Client: The target is a DUF3006 domain-containing protein from Clostridium thermobutyricum: MIEKNRDLYIMDRKEKDTFILENKYGKFIEVNSKFVFDNIKEGDVLAKINGRYYLDKAETENRRKIIENSVEGMWVDE

The starting binder is a nanobody: DVQLQESGGGSVQAGGSLTLSCTASGLDSPIVLRGWYRQAPGKERELIATIFGGGSKKYKDSVQGRFIITRDNTGDNTKSTVTLQMNRLKPEDTAVYYCNTILLPGGRQTWGQGTRVTVSS

Predicted complex (target, then binder):
């Protein structure tokens, strides 16, 4: 550790031996699965550390919570 | 620091269409969601359309089927643009429309300045 800025990515999908990740500009990048660790699912947030990508559990949960809270008002009766 | 610029507002007759754009620049982390809100005179600002980092979309019932949010993930630049295609506009769609971006880490929000849409009967 470490820079004050986290190097974060969002997992979009996996195609064979390649993970498709979204970077901070909303652009997709391709990362070989040998550099991706942990059991990664769509929507997970990854932290890049020394060329390797790991699950960021805290930010994954933060993202999930943000998405859930942001859509509640759209479907609220009344 | 993140800046949002809306454009595309204006006046149109009922039944017409408009396309709004929102360009985000100065991004320092991935976008969790991009949203469009609107505020009609005398009403609270309401969320009407959202697009998430994974590309999924949600709409308020009053605009579903008429409004389409899209994002441009192509290109090689430091900007991220979303659009809101508004079709079959009604006078009750008259409002100031704002775009919103929520970023990691922690869910920091950024708002645009707003763009006015007026729909005449």
């Amino acid at each position: 550790m470490i820079e004050k800025n986290r190097d974060l990515y969002i997992m979009d999908r996996k195609e064979k031996d390649t993970f498709i990740l979204e970077n901070k500009y909303g652009k997709f990048i391709e990362v070989n699965s040998k550099f991706v660790f942990d059991n990664i699912k769509e929507g997970d947030v990854l932290a890049k550390i020394n060329g390797r990508y790991y699950l960021d559990k805290a930010e994954t949960e933060n993202r999930r919570k943000i998405i859930e809270n942001s859509v509640e008002g759209m479907w609220v009766d009344e | 620091d993140v800046q949002l610029q809306e454009s595309g507002g204006g006046s149109v007759q009922a039944g017409g269409s408009l396309t709004l754009s929102c360009t985000a620049s100065g991004l320092d982390s991935p976008i969790v969601l991009r949203g469009w809100y609107r505020q009609a005179p005398g009403k609270e600002r309401e969320l009407i359309a959202t697009i998430f980092g994974g590309g999924s979309k949600k709409y308020k019932d009053s605009v579903q089927g008429r409004f389409i949010i899209t994002r441009d993930n192509t290109g090689d630049n430091t900007k991220s643009t979303v659009t809101l295609q508004m079709n079959r506009l009604k006078p009750e769609d008259t409002a100031v429309y704002y775009c919103n971006t929520i970023l990691l880490p922690g869910g920091r929000q950024t708002w645009g300045q707003g763009t006015r849409v007026t729909v005449s009967s």

Where do they meet?

Consultant: The binder's CDR1 loop lies against target Leu8, Ile10, Lys24 and Tyr25. Binder Val32, Leu47 and Phe52 cover a helical stretch from target Arg63 to Met74, while framework residues reach target Glu22, Lys27 and Phe28. Numbering is sequential along each chain, with no antibody scheme. All structures and binding effects here are predicted by a model, not measured in a laboratory.

Client: Call the best design so far the template. What does the binder replacement Gly53Ala do?

Consultant: Gly53, in CDR2, grazes target Glu22 and Arg63. The replacement is predicted to be harmless but no improvement, so the template stays. Alanine brushes target residues including Asp12 and Glu42, and polar contacts gained and lost elsewhere may cancel out.

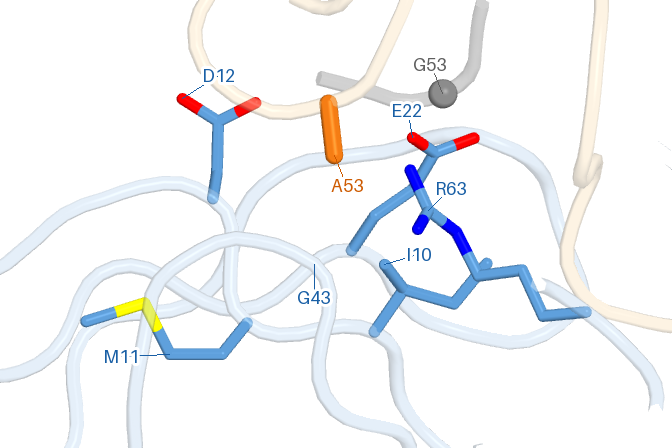
Gly53Ala, with the old side chain gray, the new one orange, and target residues including Asp12, Glu22 and Arg63 blue. Only one of the repeated predictions is pictured each time, with dashes for its possible hydrogen bonds; the text counts only contacts that most of the models share.

Client: What about Ser29Asn?

Consultant: Ser29, in CDR1, just reaches target Lys24. The variant scores level with the template and is not kept. Asparagine only skims target Arg6, Leu8 and Lys24, so its amide apparently adds little.

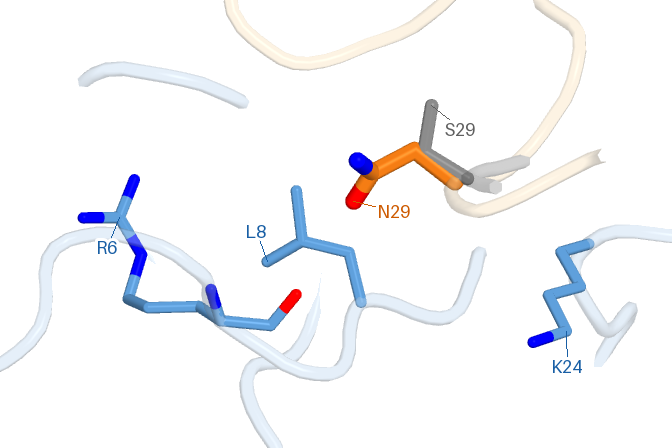
Ser29Asn beside target Arg6, Leu8 and Lys24.

Client: And Pro30Phe + Thr50Asn?

Consultant: Pro30 rests against target Leu8, Ile10 and Lys24, while Thr50 in CDR2 has no stable partner. The pair underperforms in silico, with no reliable placement on the target. A phenyl ring may be too large for proline's niche, but either replacement could be responsible.

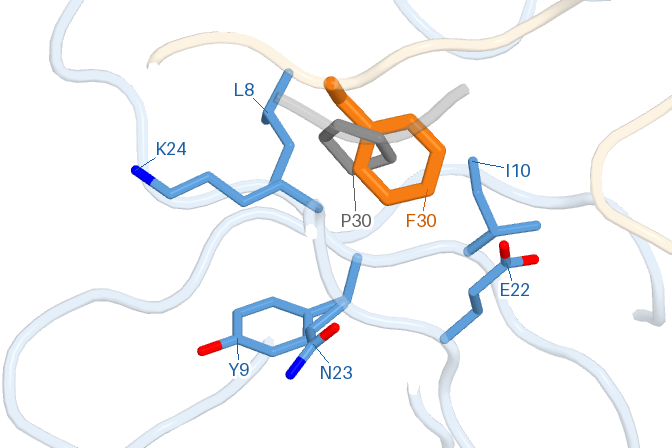
Pro30Phe among target Leu8, Ile10 and Lys24.

Client: How does Asp28Pro + Tyr59Thr fare?

Consultant: Asp28 in CDR1 grazes target Lys24, and Tyr59 in CDR2 grazes target Met74 and Trp75. This step comes out far behind in the prediction. The complex is too uncertain to read contacts from. Proline might distort CDR1, though its effect cannot be separated from the loss of the tyrosine ring.

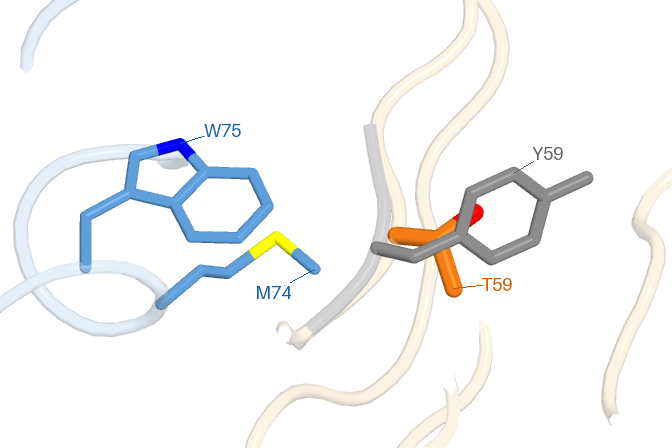
Tyr59Thr, laid onto the template's pose, near target Met74 and Trp75.

Client: What happens with Val32Leu?

Consultant: Val32, in CDR1, nestles against target Arg63, Ile66 and Ile67. Leucine is predicted to be harmful and leaves the binding arrangement uncertain. Both residues are hydrophobic, which suggests that valine's shorter, beta-branched shape matters against this helix.

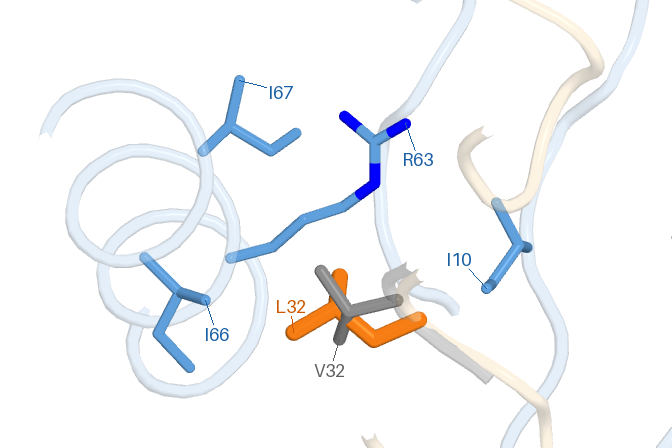
Val32Leu facing target Arg63, Ile66 and Ile67.

Client: And Tyr59Phe?

Consultant: Tyr59 has only glancing contact with target Met74 and Trp75. Removing its hydroxyl is predicted to be harmless, with no gain, so the template stands. Phenylalanine meets target Asp77 and forms a backbone hydrogen bond with Trp75, showing that added contacts need not improve a design.

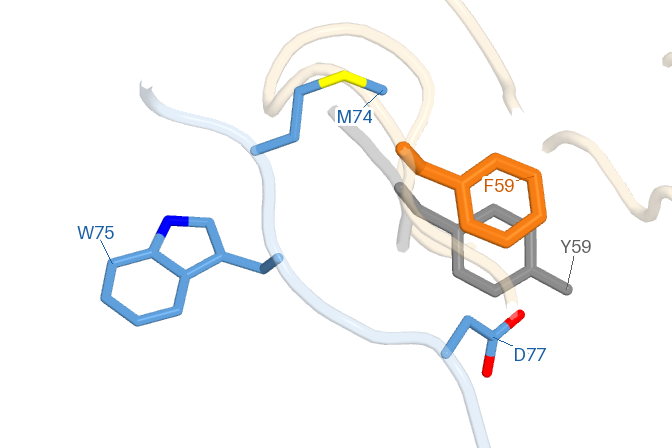
Tyr59Phe with target Met74, Trp75 and Asp77.

Client: What does Pro30Asp + Val32Ala do?

Consultant: Pro30 covers target Leu8, Ile10 and Lys24, and Val32 sits on the helix around target Ile66. The pair scores below the template and has no dependable pose. A charge beside hydrophobic residues and a smaller side chain on the helix could each weaken packing.

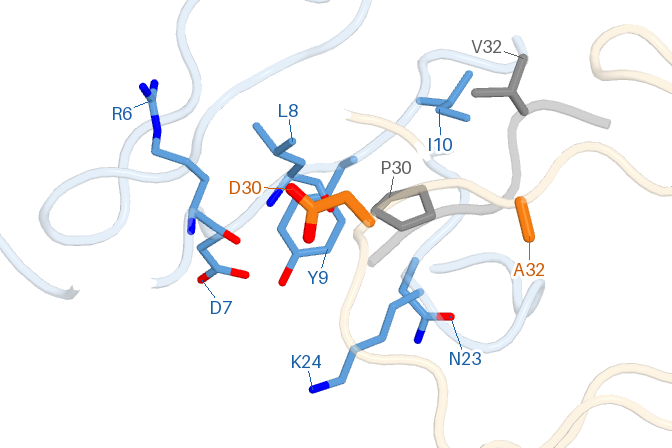
Pro30Asp + Val32Ala, laid onto the template's pose, with target Leu8, Ile10 and Lys24.

Client: What about Pro105Glu?

Consultant: Pro105, in CDR3, lightly touches target Leu8 and Glu59. The variant outperforms the template in silico by a wide margin and takes its place. Glutamate itself finds no steady partner. Elsewhere, the backbones of binder Ser29, Gly53 and Gly55 gain hydrogen bonds to target Lys24, Arg63 and Asp12, respectively, while binder Gly106 loses its bond to target Glu59. Removing proline may let the binder settle differently, but that is an inference.

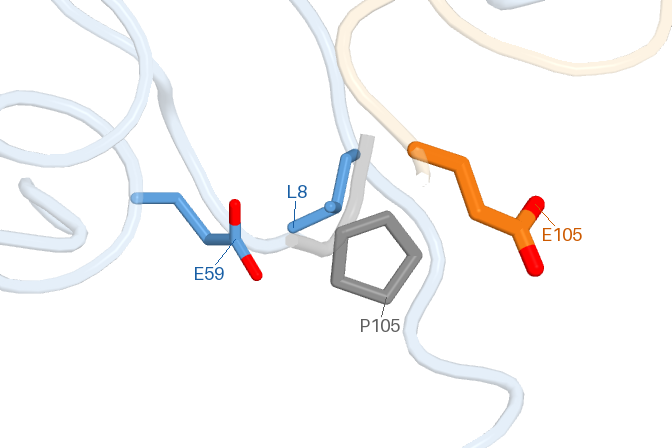
Pro105Glu near target Leu8 and Glu59.

Client: With Glu105 in place, how does Gly107Asp do?

Consultant: Gly107, also in CDR3, skims target Ile66. Aspartate comes out behind in the prediction. It presses against that isoleucine, probably a poor neighbor for a carboxylate, and binder Ser29 loses its bond to target Lys24.

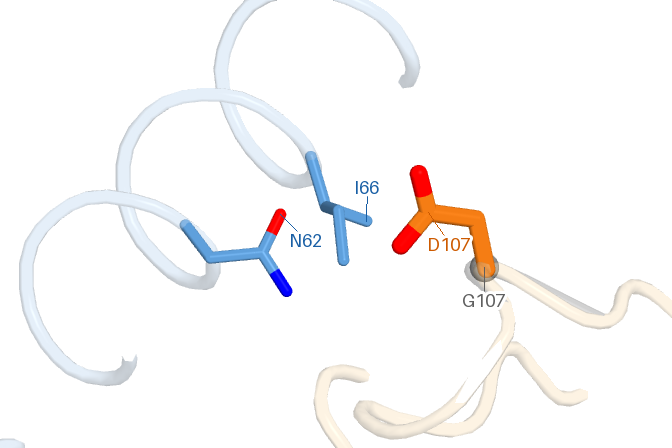
Gly107Asp beside target Asn62 and Ile66.

Client: And Leu104Trp?

Consultant: Leu104, in CDR3, lies against target Val45, Glu59 and Arg63. Tryptophan scores far below the template. It reaches target Leu8, Ile10 and Ile66, but the binder shifts and CDR1 loses contacts with target Leu8, Lys24 and Tyr25. The large ring seems to fit only by displacing the binder.

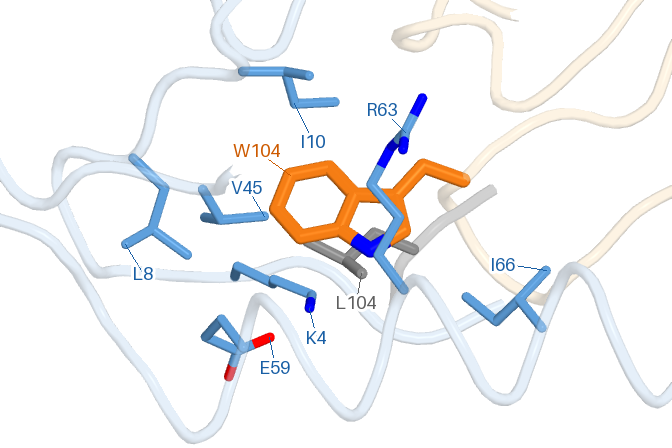
Leu104Trp among target Leu8, Ile10, Val45, Arg63 and Ile66.

Client: What comes of Asp28Glu?

Consultant: Asp28 sits at the fringe of target Lys24. The longer acid underperforms in silico. It forms a backbone hydrogen bond with that lysine, while binder Asn73 loses its hold on target Gly26, possibly an unfavorable trade.

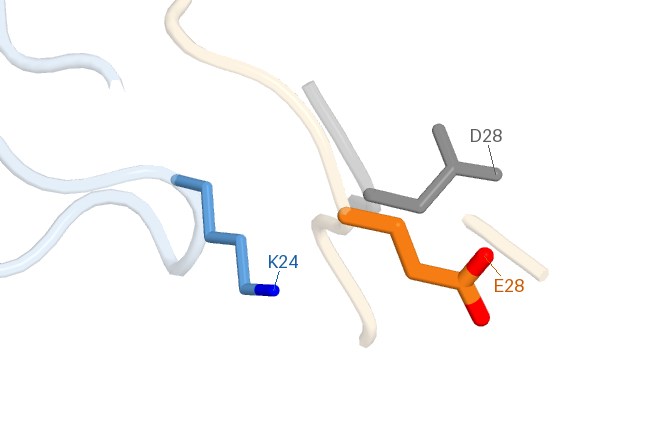
Asp28Glu next to target Lys24.

Client: And Ser29Lys?

Consultant: In this template, Ser29 shares a backbone hydrogen bond with target Lys24. Lysine is predicted to be harmful. It bonds to the backbone of target Lys4 instead, and binder Gly55 and Asn73 lose bonds to target Asp12 and Glu22. The new contacts apparently do not repay those losses.

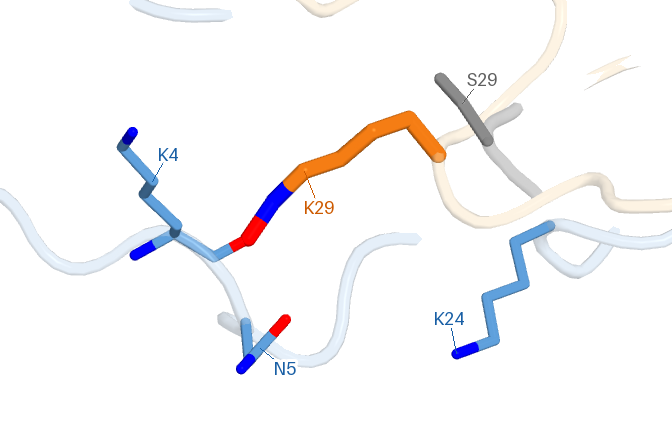
Ser29Lys with target Lys4, Asn5 and Lys24.

Client: How does Val32Tyr + Gly54Gln fare?

Consultant: Val32 contacts target Arg63, Ile66 and Ile67, while Gly54 in CDR2 hovers near target Asp12 and Glu42. This step comes out far behind in the prediction. Tyrosine gives up target Ile67, glutamine hydrogen-bonds to target Arg13, and the binder moves. Crowding at position 32 would agree with Val32Leu, but neither replacement is isolated here.

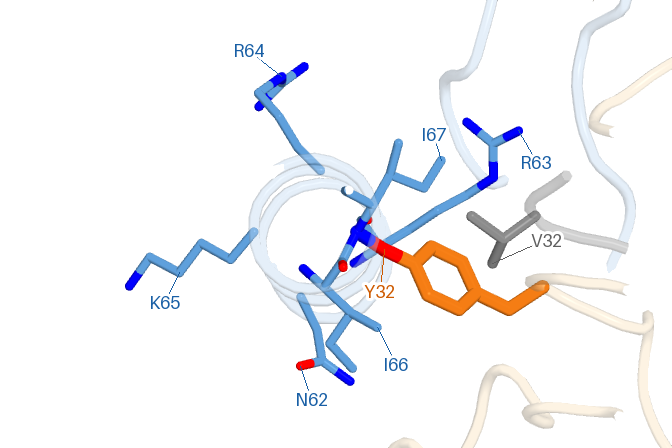
Val32Tyr against target Arg63, Ile66 and Ile67.

Client: What about Gly54Leu?

Consultant: Gly54 only brushes the target patch that includes Ile10, Asp12 and Glu42. Leucine comes out ahead in the prediction and joins the template. It packs against target Asp12 and Glu42, and binder Leu104 gains contact with target Asn62. Filling space that glycine leaves empty may outweigh the polar contacts lost, including binder Arg71's salt bridge to target Asp12.

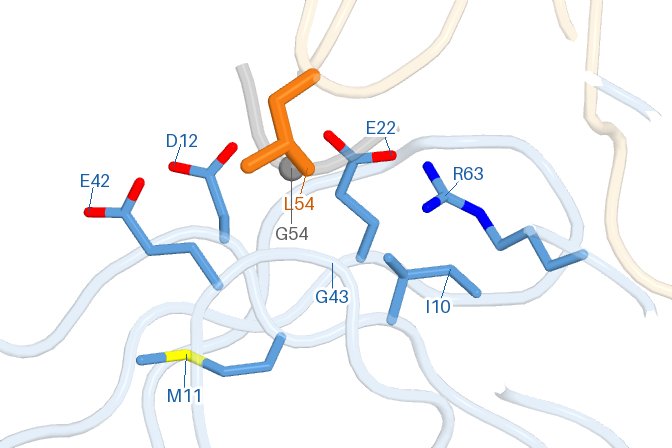
Gly54Leu near target Ile10, Asp12 and Glu42.

Client: And Leu33Gly + Lys57Ile?

Consultant: Leu33, in CDR1, leans on target Met74, while Lys57 in CDR2 has no lasting target contact. The pair is predicted to be helpful, and both are carried forward. Neither new residue holds the target, but binder Tyr37 now reaches target Met74, and binder Phe52 adds target Ser70 and Met74. Removing leucine may make room for these rings, although Ile57 could also contribute.

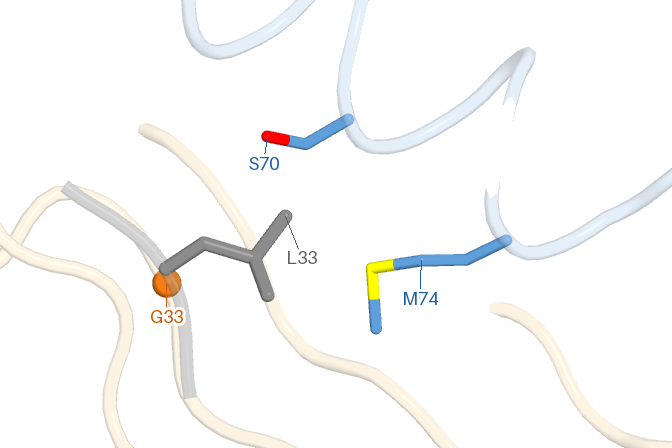
Leu33Gly near target Ser70 and Met74.

Client: What does Leu104Tyr do to that template?

Consultant: Leu104 now rests on target Asn62 and Arg63, with its backbone bonded to Asn62. Tyrosine underperforms heavily in silico. It hydrogen-bonds to target Glu59 and Asn62, yet the pose changes and binder Gly26 and Leu27 lose bonds to target Tyr25 and Lys24. The local gains probably come at CDR1's expense.

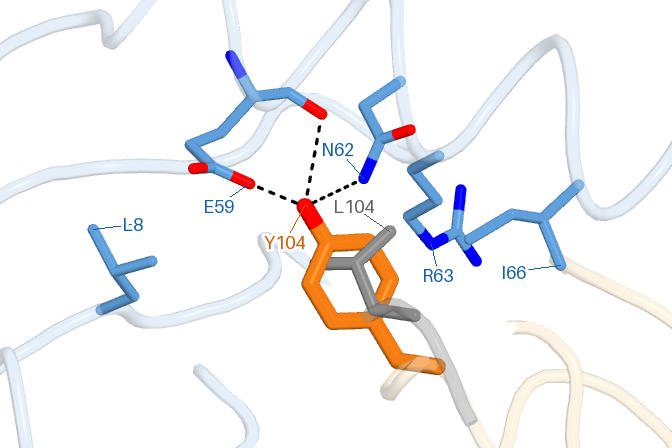
Leu104Tyr with target Glu59, Asn62, Arg63 and Ile66.

Client: How about Ile31Pro + Leu103Met?

Consultant: Ile31 in CDR1 makes a backbone hydrogen bond with target Lys24, and Leu103 in CDR3 grazes target Ile66. Together the replacements score far below the template. Methionine remains peripheral, and proline merely brushes target Ile10 and Lys24. Proline restricts the backbone and lacks an amide hydrogen, which could explain the missing bond, though methionine's share is unknown.

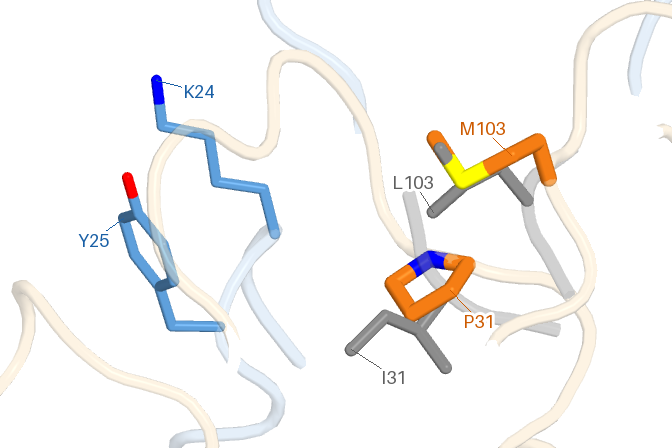
Ile31Pro + Leu103Met, with target Lys24 and Tyr25.

Client: And Leu104Phe?

Consultant: This exchanges the same leucine on target Asn62 and Arg63. It is predicted to be very harmful. The ring contacts target Val45, Glu59, Arg63 and Ile66, but the binder shifts and its Gly26 and Leu27 again lose bonds. Tryptophan, tyrosine and phenylalanine all behave similarly, pointing to aromatic bulk as the likely problem.

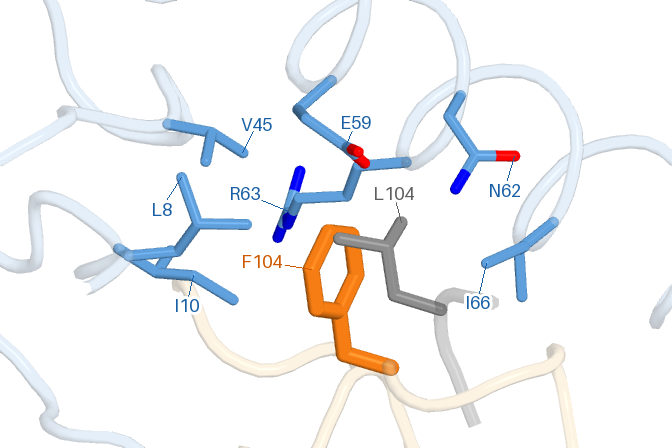
Leu104Phe among target Val45, Glu59, Arg63 and Ile66.

Client: What happens with Gly33Asn?

Consultant: Gly33 has no consistent contact with the target. Asparagine comes out behind in the prediction. It grazes target Ser70, while binder Tyr37, Thr50 and Phe52 lose interactions with target Met74, Trp75 and Ser70, respectively. This supports the idea that free space at position 33 serves its neighbors.

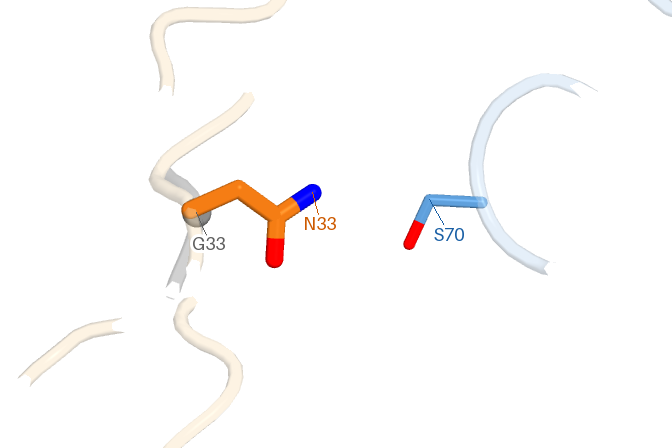
Gly33Asn beside target Ser70.

Client: Which design is best overall?

Consultant: The one carrying Leu33Gly + Gly54Leu + Lys57Ile + Pro105Glu, which far outperforms the start in silico and has a confidently predicted interface: DVQLQESGGGSVQAGGSLTLSCTASGLDSPIVGRGWYRQAPGKERELIATIFGLGSIKYKDSVQGRFIITRDNTGDNTKSTVTLQMNRLKPEDTAVYYCNTILLEGGRQTWGQGTRVTVSS

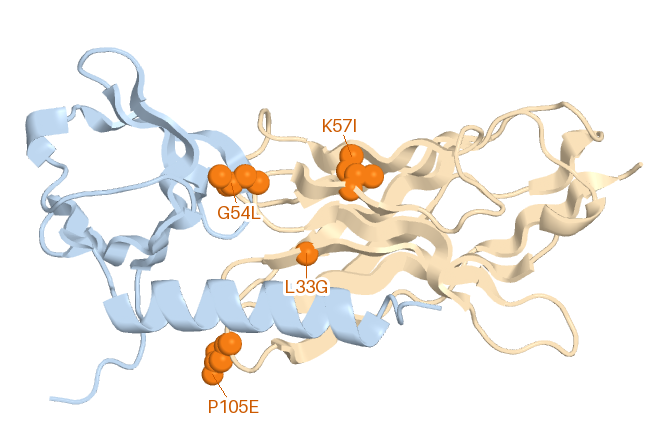
The final complex, with the target pale blue, the binder pale orange and side chains that differ from the start as orange spheres.

Client: So what does this target want from a binder?

Consultant: The predictions favor compact nonpolar side chains at binder Pro30, on target Leu8 and Lys24, and at binder Val32, on target Arg63 and Ile67. They favor leucine at binder position 104, against target Asn62 and Arg63, and at 54, against target Asp12 and Glu42. The target surface from Ile67 to Trp75 takes aromatic and aliphatic packing from binder Tyr37, Leu47, Phe52 and Ile102, apparently helped by glycine at 33. Glutamate is preferred to proline at binder position 105, despite having no steady partner.

Polar contacts complete the modelled interface. The CDR1 backbone bonds to target Lys24 and Tyr25, and binder Arg71 and Asp72 form salt bridges with target Glu22 and Lys27.

In the binder, the predictions argue against aromatics at 104, larger residues at 32, asparagine at 33, aspartate at 107, glutamate at 28 and lysine at 29. New prolines in CDR1 look risky too, though they appear only in paired replacements. Above all, the predictions favor side chains that fit without pulling the binder off its existing contacts.